# A nanobody against a heavy-metal-associated domain

Our target was a heavy-metal-associated domain-containing protein from Burkholderia ubonensis, possibly just one domain of it. The site was a patch of strands and loops with a helix alongside.

The target sequence: MGCQLDCDCRRNRSRRPDRTQLTGVVHTDRIEFTVVGAGKIHCSGCEARIRFALERLSGVQTVAADAKTQRVTVTFDPARLTPDQMQETLKEMGFDMGVLS

The starting nanobody: QVQLQESGGGLVQAGGSLRLSCAASGTIENVNLEGWYRQAPGKEREFVAAIIRFRRPYYADSVKGRFTISRDNAKNTVYLQMNSLKPEDTAVYYCAVNLFDLESGTLEEYWGQGTQVTVSS

The two are predicted to dock like this:
Amino acid sequence: MGCQLDCDCRRNRSRRPDRTQLTGVVHTDRIEFTVVGAGKIHCSGCEARIRFALERLSGVQTVAADAKTQRVTVTFDPARLTPDQMQETLKEMGFDMGVLS
Amino acid sequence: QVQLQESGGGLVQAGGSLRLSCAASGTIENVNLEGWYRQAPGKEREFVAAIIRFRRPYYADSVKGRFTISRDNAKNTVYLQMNSLKPEDTAVYYCAVNLFDLESGTLEEYWGQGTQVTVSS
């Protein structure tokens, strides 16, 4: 394994959820986070952990996490979820994140 | 290649102030983050402060209200103003920059050599 620190890559691989289809009026924002803390996204295991954790939050539509770019991109319903809630979830996992865009 | 040179560290009494500088040389394109990190003896390196894409500053909780990160675009230099210093702030301070490399599609990270800050009581 090349993964260390906070990711524990020996666990089963996260199954990406199927895309979620929304009907009617869709209010969607996109936010991009980057790691500011010393704890980096190291491998696909860390990426999967991040996706799994954020996808459980009410209002999340899609999540992408990328160790190569140290970015986490989320599309979400801004009426149900705030950037602060996502940042706090990531911080609890050991990732200090800042808003990139 | 980017090279980073820290300066401004030293010995200061508690309650004092220091200003660290991190001068970057080389080609600086597609900046993602410029930041300060610190490592005290026997501890892991920890986040102190960062500027994302020349805009938004972020701070560790332990330094909020006392430290200020800023940037001089003309000099390609990042500063860390440290006020109200405490013995707990004693550490080697490192600046780091990460850039998005369009050719490789990866984030490339560069570190300075570190500068010692010692806060005596």

Numbering runs sequentially along each chain, with no antibody scheme. Every structure and binding effect here was computed rather than measured, and could be mistaken.

At the start, the binder's CDR1, CDR2 and framework gathered around target V36. CDR2 also reached target G98 to L100, while CDR3 lay along target K68 to Q70. A script chose the changes, and we compared each variant with the best design so far, the template. Changed residues always belong to the binder.

## CDR1 and CDR2 around target V36

We began with L33V in CDR1, where leucine had rested against target V36. With it in place, the target was predicted to be engaged better. Valine kept that contact, while framework Y37 and F47 picked up target G37 and D96, respectively. Perhaps the binder had settled in a little differently. This became the template.

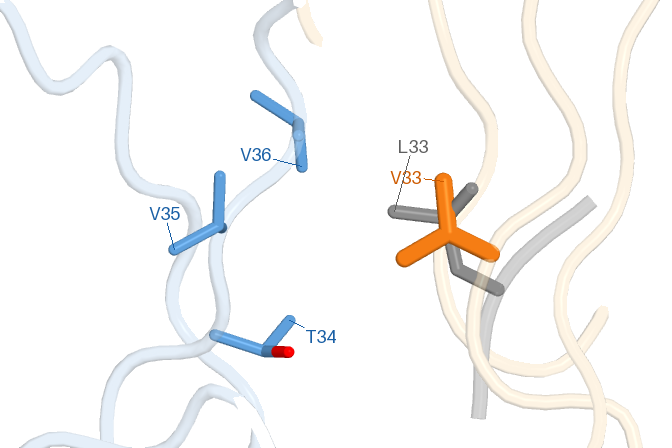
L33V beside target T34, V35 and V36, with the old side chain gray, the new one orange and the target's residues blue. These views use one predicted model apiece and draw its polar contacts as dashes; the text follows the consensus of the predictions, so the two can differ.

Next we examined N32I, V33H and P57T together. N32 had hydrogen-bonded to target T34, V33 had touched target V36, and P57 in CDR2 had no steady partner. Predicted binding was enhanced. I32 now leaned on T34, H33 added a hydrogen bond to the target's V35 backbone, and T57 stayed free. Binder R53 no longer sat near the like-charged target R71, though binder F100 lost its contacts. No change could be credited alone, and all three went into the template.

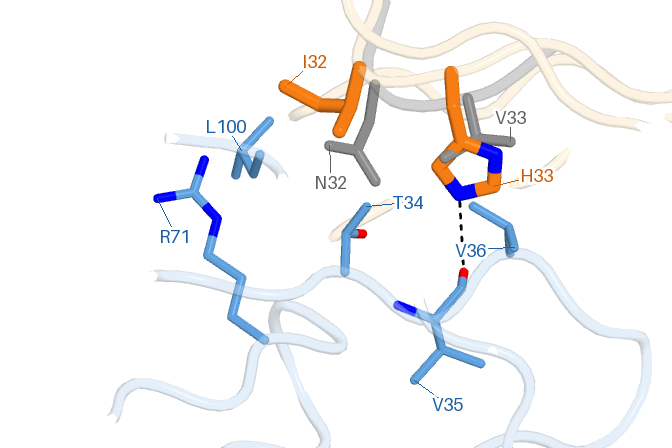
V33H and N32I with target T34, V35, V36, R71 and L100.

Then came A50L in CDR2, where alanine had sat against target V36. The computed verdict was strongly destabilizing for binding. No reliable pose emerged, which suggested too little room for leucine.

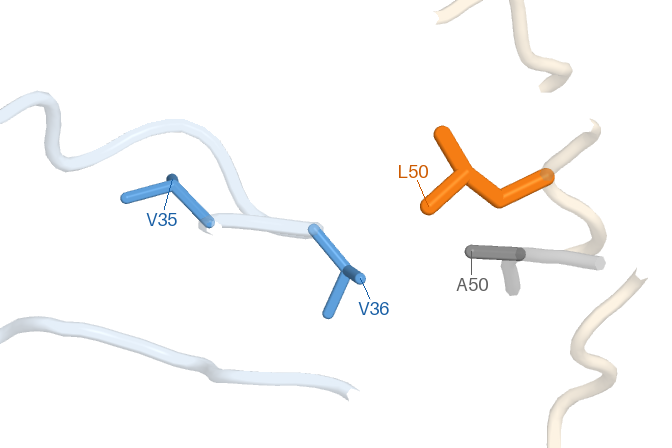
A50L next to target V35 and V36.

## CDR3 and CDR2 across the site

The following variant combined F100E, L107K and E109D in CDR3. F100 had grazed target T69, and E109 had formed a salt bridge with target K40. L107 had lain on target T69 and Q70, with a backbone hydrogen bond to target K68. For predicted binding, the set was highly detrimental. E100 gained a salt bridge to target R71, and K107 hydrogen-bonded to target T34 and V35. But the K68 bond disappeared and the shorter D109 hardly reached K40, losses that may have outweighed the gains.

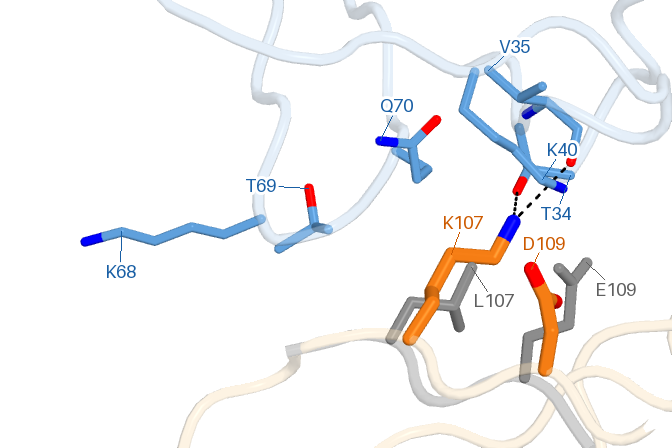
L107K and E109D among target T34, V35, K40, K68, T69 and Q70.

We then tried A50K, I52M and L107V. A50 had touched target V36, I52 had spanned target T34, V36, G98 and L100, and L107 had adjoined target K68 to Q70. Carrying these, the binder was expected to attach far less firmly. It could not be placed with confidence. A long, charged lysine at 50 was a plausible cause, though not isolated.

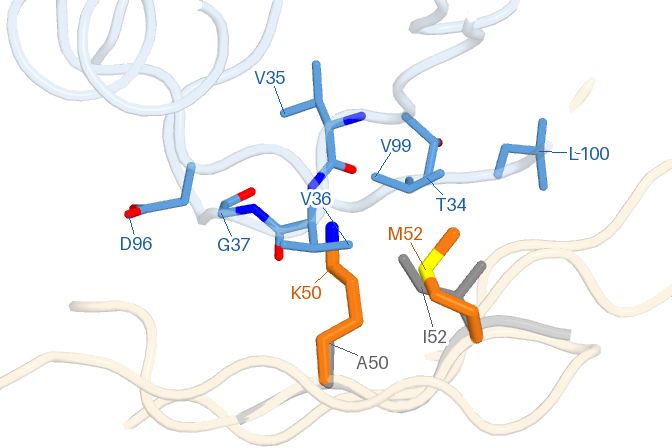
I52M and A50K laid onto the template's pose, with target T34, V35, V36, G37, D96, V99 and L100.

Next were R53Y, T106S and L107F, whose original residues had met target L100, K68, and K68 to Q70, respectively. Our calculations indicated that they strongly disfavored complex formation. Y53 retained L100, and F107 kept its partners and added target K40. However, S106 scarcely met K68, binder I32 and I52 both left target T34, and I52 left L100. The bulky rings may have shifted the binder.

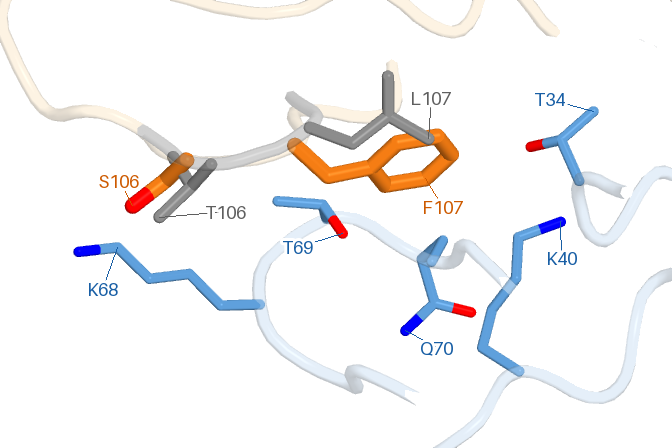
L107F and T106S with target T34, K40, K68, T69 and Q70.

A50P returned us to the alanine against target V36. With proline there, the target was predicted to be engaged far worse. The pose was unresolved. Proline lacks a backbone amide hydrogen and restricts the chain, so it may have distorted this segment.

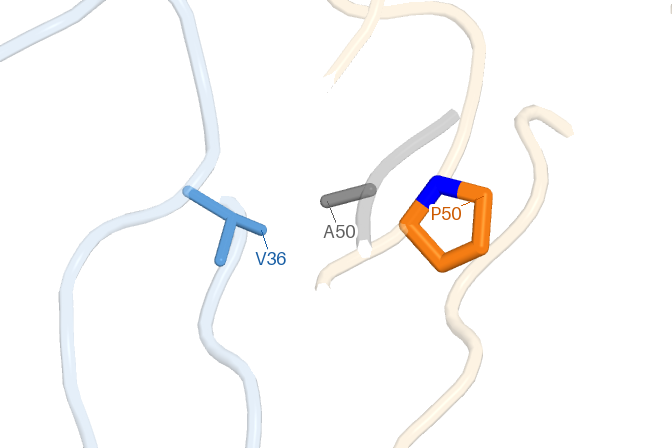
A50P laid onto the template's pose, near target V36.

We next examined I52V, N98L and E109Q. I52 had contacted target T34, V36, G98 and L100, while in CDR3 N98 had brushed target K40 and E109 had paired with its charge. Predicted binding was greatly diminished, leaving no dependable pose. Neutral glutamine could not keep the salt bridge, which was one possible reason.

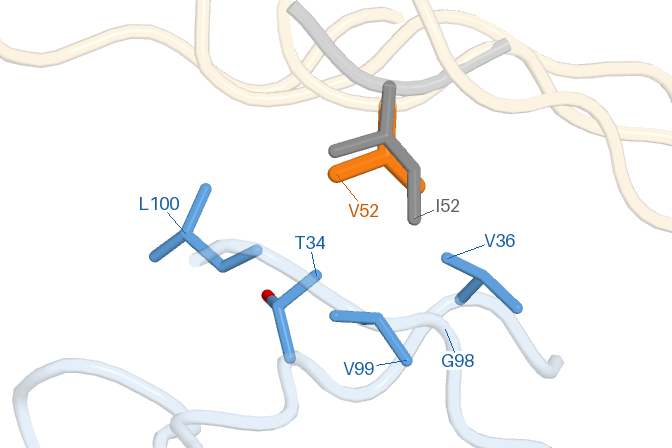
I52V laid onto the template's pose, with target T34, V36, G98, V99 and L100.

G105D altered a CDR3 glycine that had only skimmed target K68 and T69. The computed verdict was roughly neutral. Aspartate stayed just as peripheral, forming no salt bridge, and binder I32 lost target T34. We kept the template.

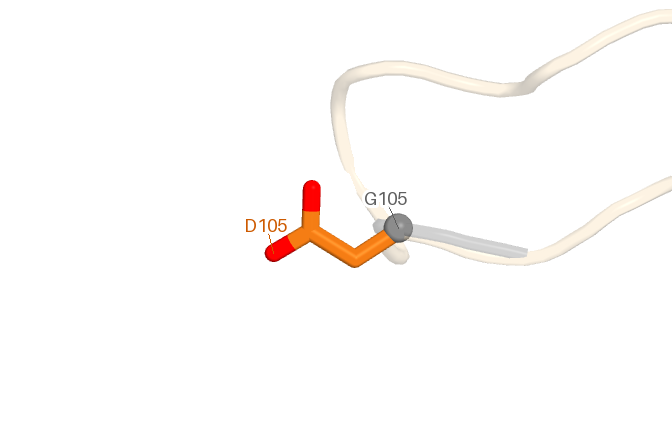
G105D, with no target residue close enough to draw.

Another variant joined H33F, I52V and R56D. H33 had bonded to the target's V35 backbone and touched V36, I52 had bridged target T34, V36, G98 and L100, and R56 in CDR2 had rested on target V99. For predicted binding, this was severely detrimental. Without a trustworthy pose, we could not separate the larger ring from the charge reversal or the shortened side chain.

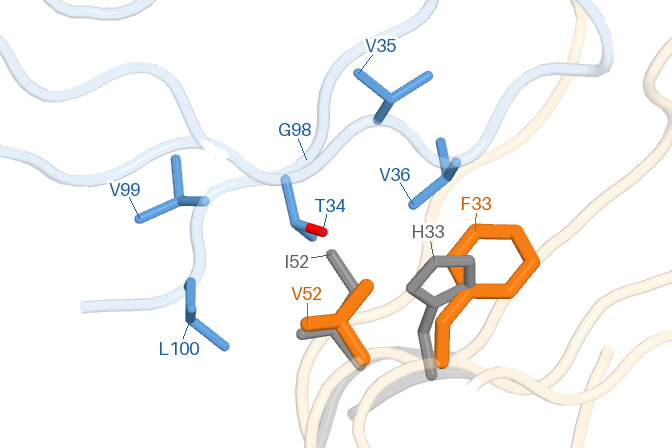
I52V and H33F laid onto the template's pose, with target T34, V35, V36, G98, V99 and L100.

Then we took Y58P, T106K and E109D. Y58 in CDR2 had covered target G98 and V99, hydrogen-bonding to the V99 backbone. T106 had touched target K68, and E109 had paired with target K40. With these, the binder was expected to attach much less firmly, and no clear pose formed. Each was suspect: a lost ring, a lysine facing a lysine, and a shorter acid.

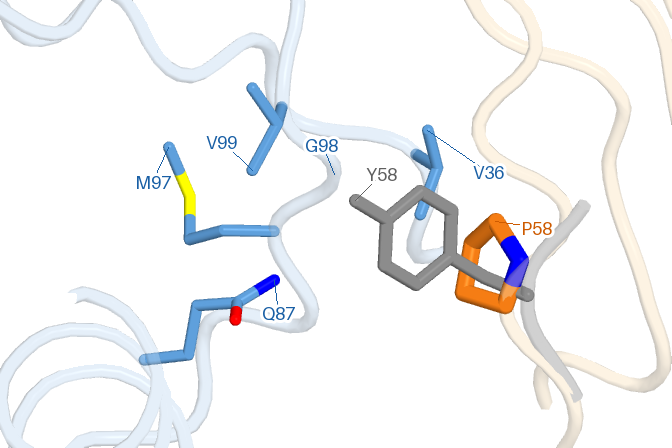
Y58P laid onto the template's pose, with target V36, Q87, M97, G98 and V99.

## The three loops, from center to rim

Now came I52V alone, trimming the isoleucine that had touched target T34, V36, G98 and L100. Our calculations indicated that it favored complex formation. Valine kept only T34 and L100, while binder H33 gained T34. A smaller hydrophobic side chain may have let the neighboring loop fit more closely. The earlier setbacks containing I52V therefore probably arose from its companions or the combinations. This became the template.

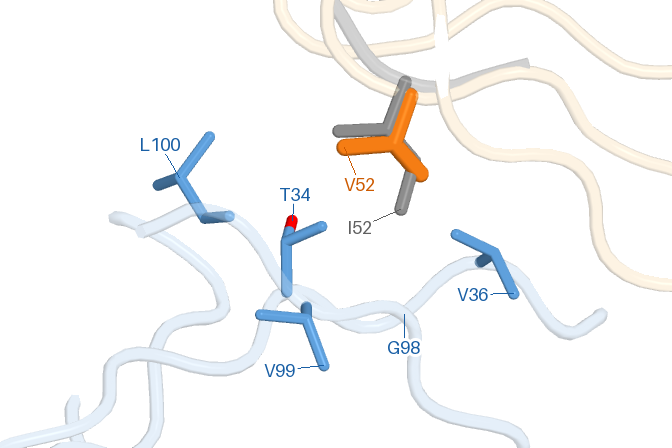
I52V with target T34, V36, G98, V99 and L100.

We revisited G105D on this template, where glycine again just grazed target K68 and T69. The target was predicted to be engaged about as well as before. Binder F100 regained target T69, but aspartate remained marginal, probably too distant to pair with K68. Glycine stayed.

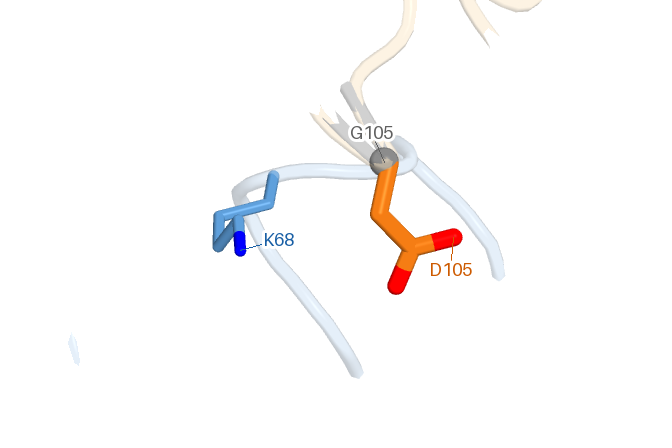
G105D near target K68.

We then examined R53E, Y58S and L107D. R53 had leaned on target L100, Y58 had met target G98 and the V99 backbone, and L107 had lain along target K68 to Q70. Predicted binding was sharply diminished, with no credible pose. Shorter polar side chains plausibly removed packing surface in both loops.

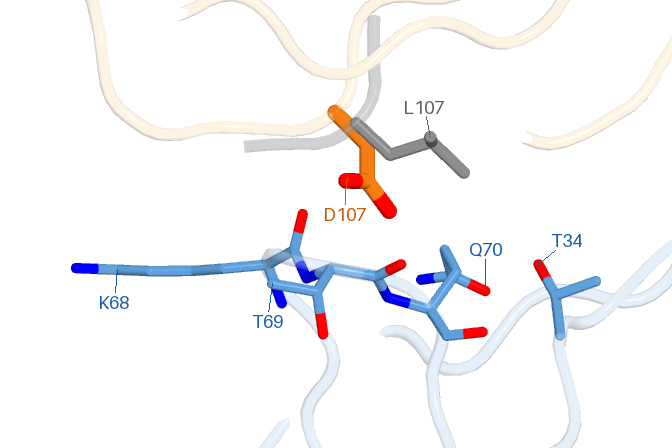
L107D laid onto the template's pose, with target T34, K68, T69 and Q70.

H33L replaced the histidine that had touched target T34 and V36 and bonded to the V35 backbone. The computed verdict was about neutral. Leucine kept only V36, while binder I32 gained target L100, perhaps compensating. The hydrogen bond thus seemed dispensable here, but the template kept histidine.

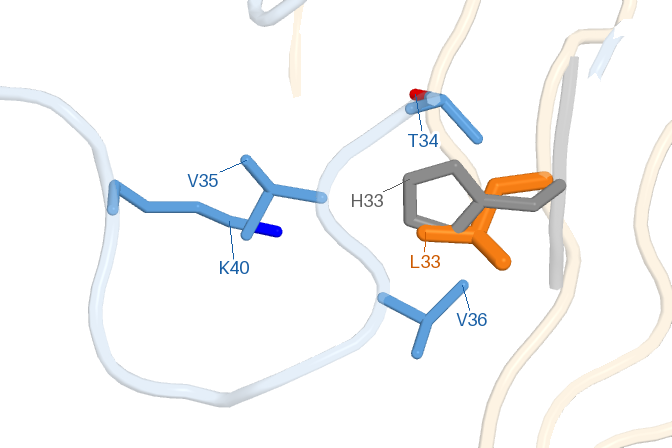
H33L with target T34, V35, V36 and K40.

E29D shortened a CDR1 glutamate that had no lasting target contact. For predicted binding, it was essentially neutral. Aspartate found no partner either, as suited a position outside the interface, and the template stood.

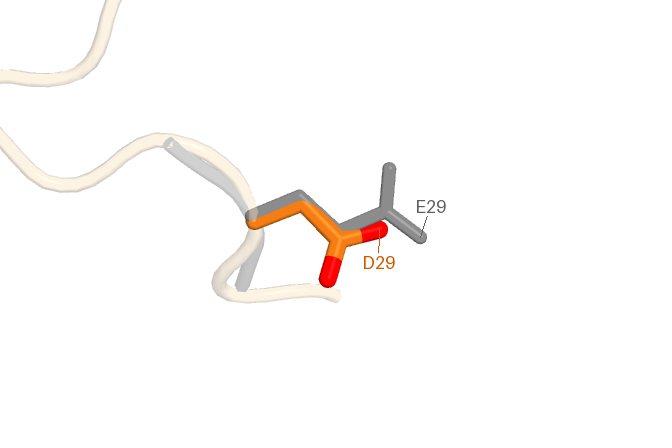
E29D, with no target residue near enough to draw.

## The interface as a whole

The best design carried N32I, L33H, I52V and P57T. It was predicted to bind far better than the start, with a confidently modelled interface.

Its sequence: QVQLQESGGGLVQAGGSLRLSCAASGTIENVIHEGWYRQAPGKEREFVAAIVRFRRTYYADSVKGRFTISRDNAKNTVYLQMNSLKPEDTAVYYCAVNLFDLESGTLEEYWGQGTQVTVSS

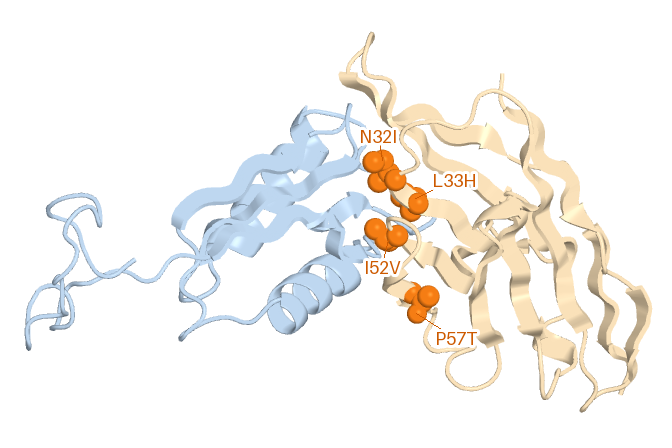
The final complex, with the target pale blue, the binder pale orange and side chains that differ from the start as orange spheres.

So what did this target want? The predictions favored a close fit around target V36, supplied by binder H33, Y37, F47 and A50, with Y37 bonding to its backbone. Position 50 did best as alanine, and 52 as a compact valine between target T34 and L100. Position 33 accepted histidine or leucine, beside a hydrophobic I32.

Around that center, the favored designs kept binder Y58 on target G98 and V99, L107 along target K68 to Q70, and salt bridges from binder E109 to target K40 and binder D61 to target K91. Support for Y58, L107 and E109 came only from combined changes, and D61 was never varied.

The predictions argued against bulk or proline at 50 and, less certainly, against charge at 107 or shortening or neutralizing the acid at 109. The acids tried at binder positions 29 and 105, away from the close contacts, offered no predicted gain.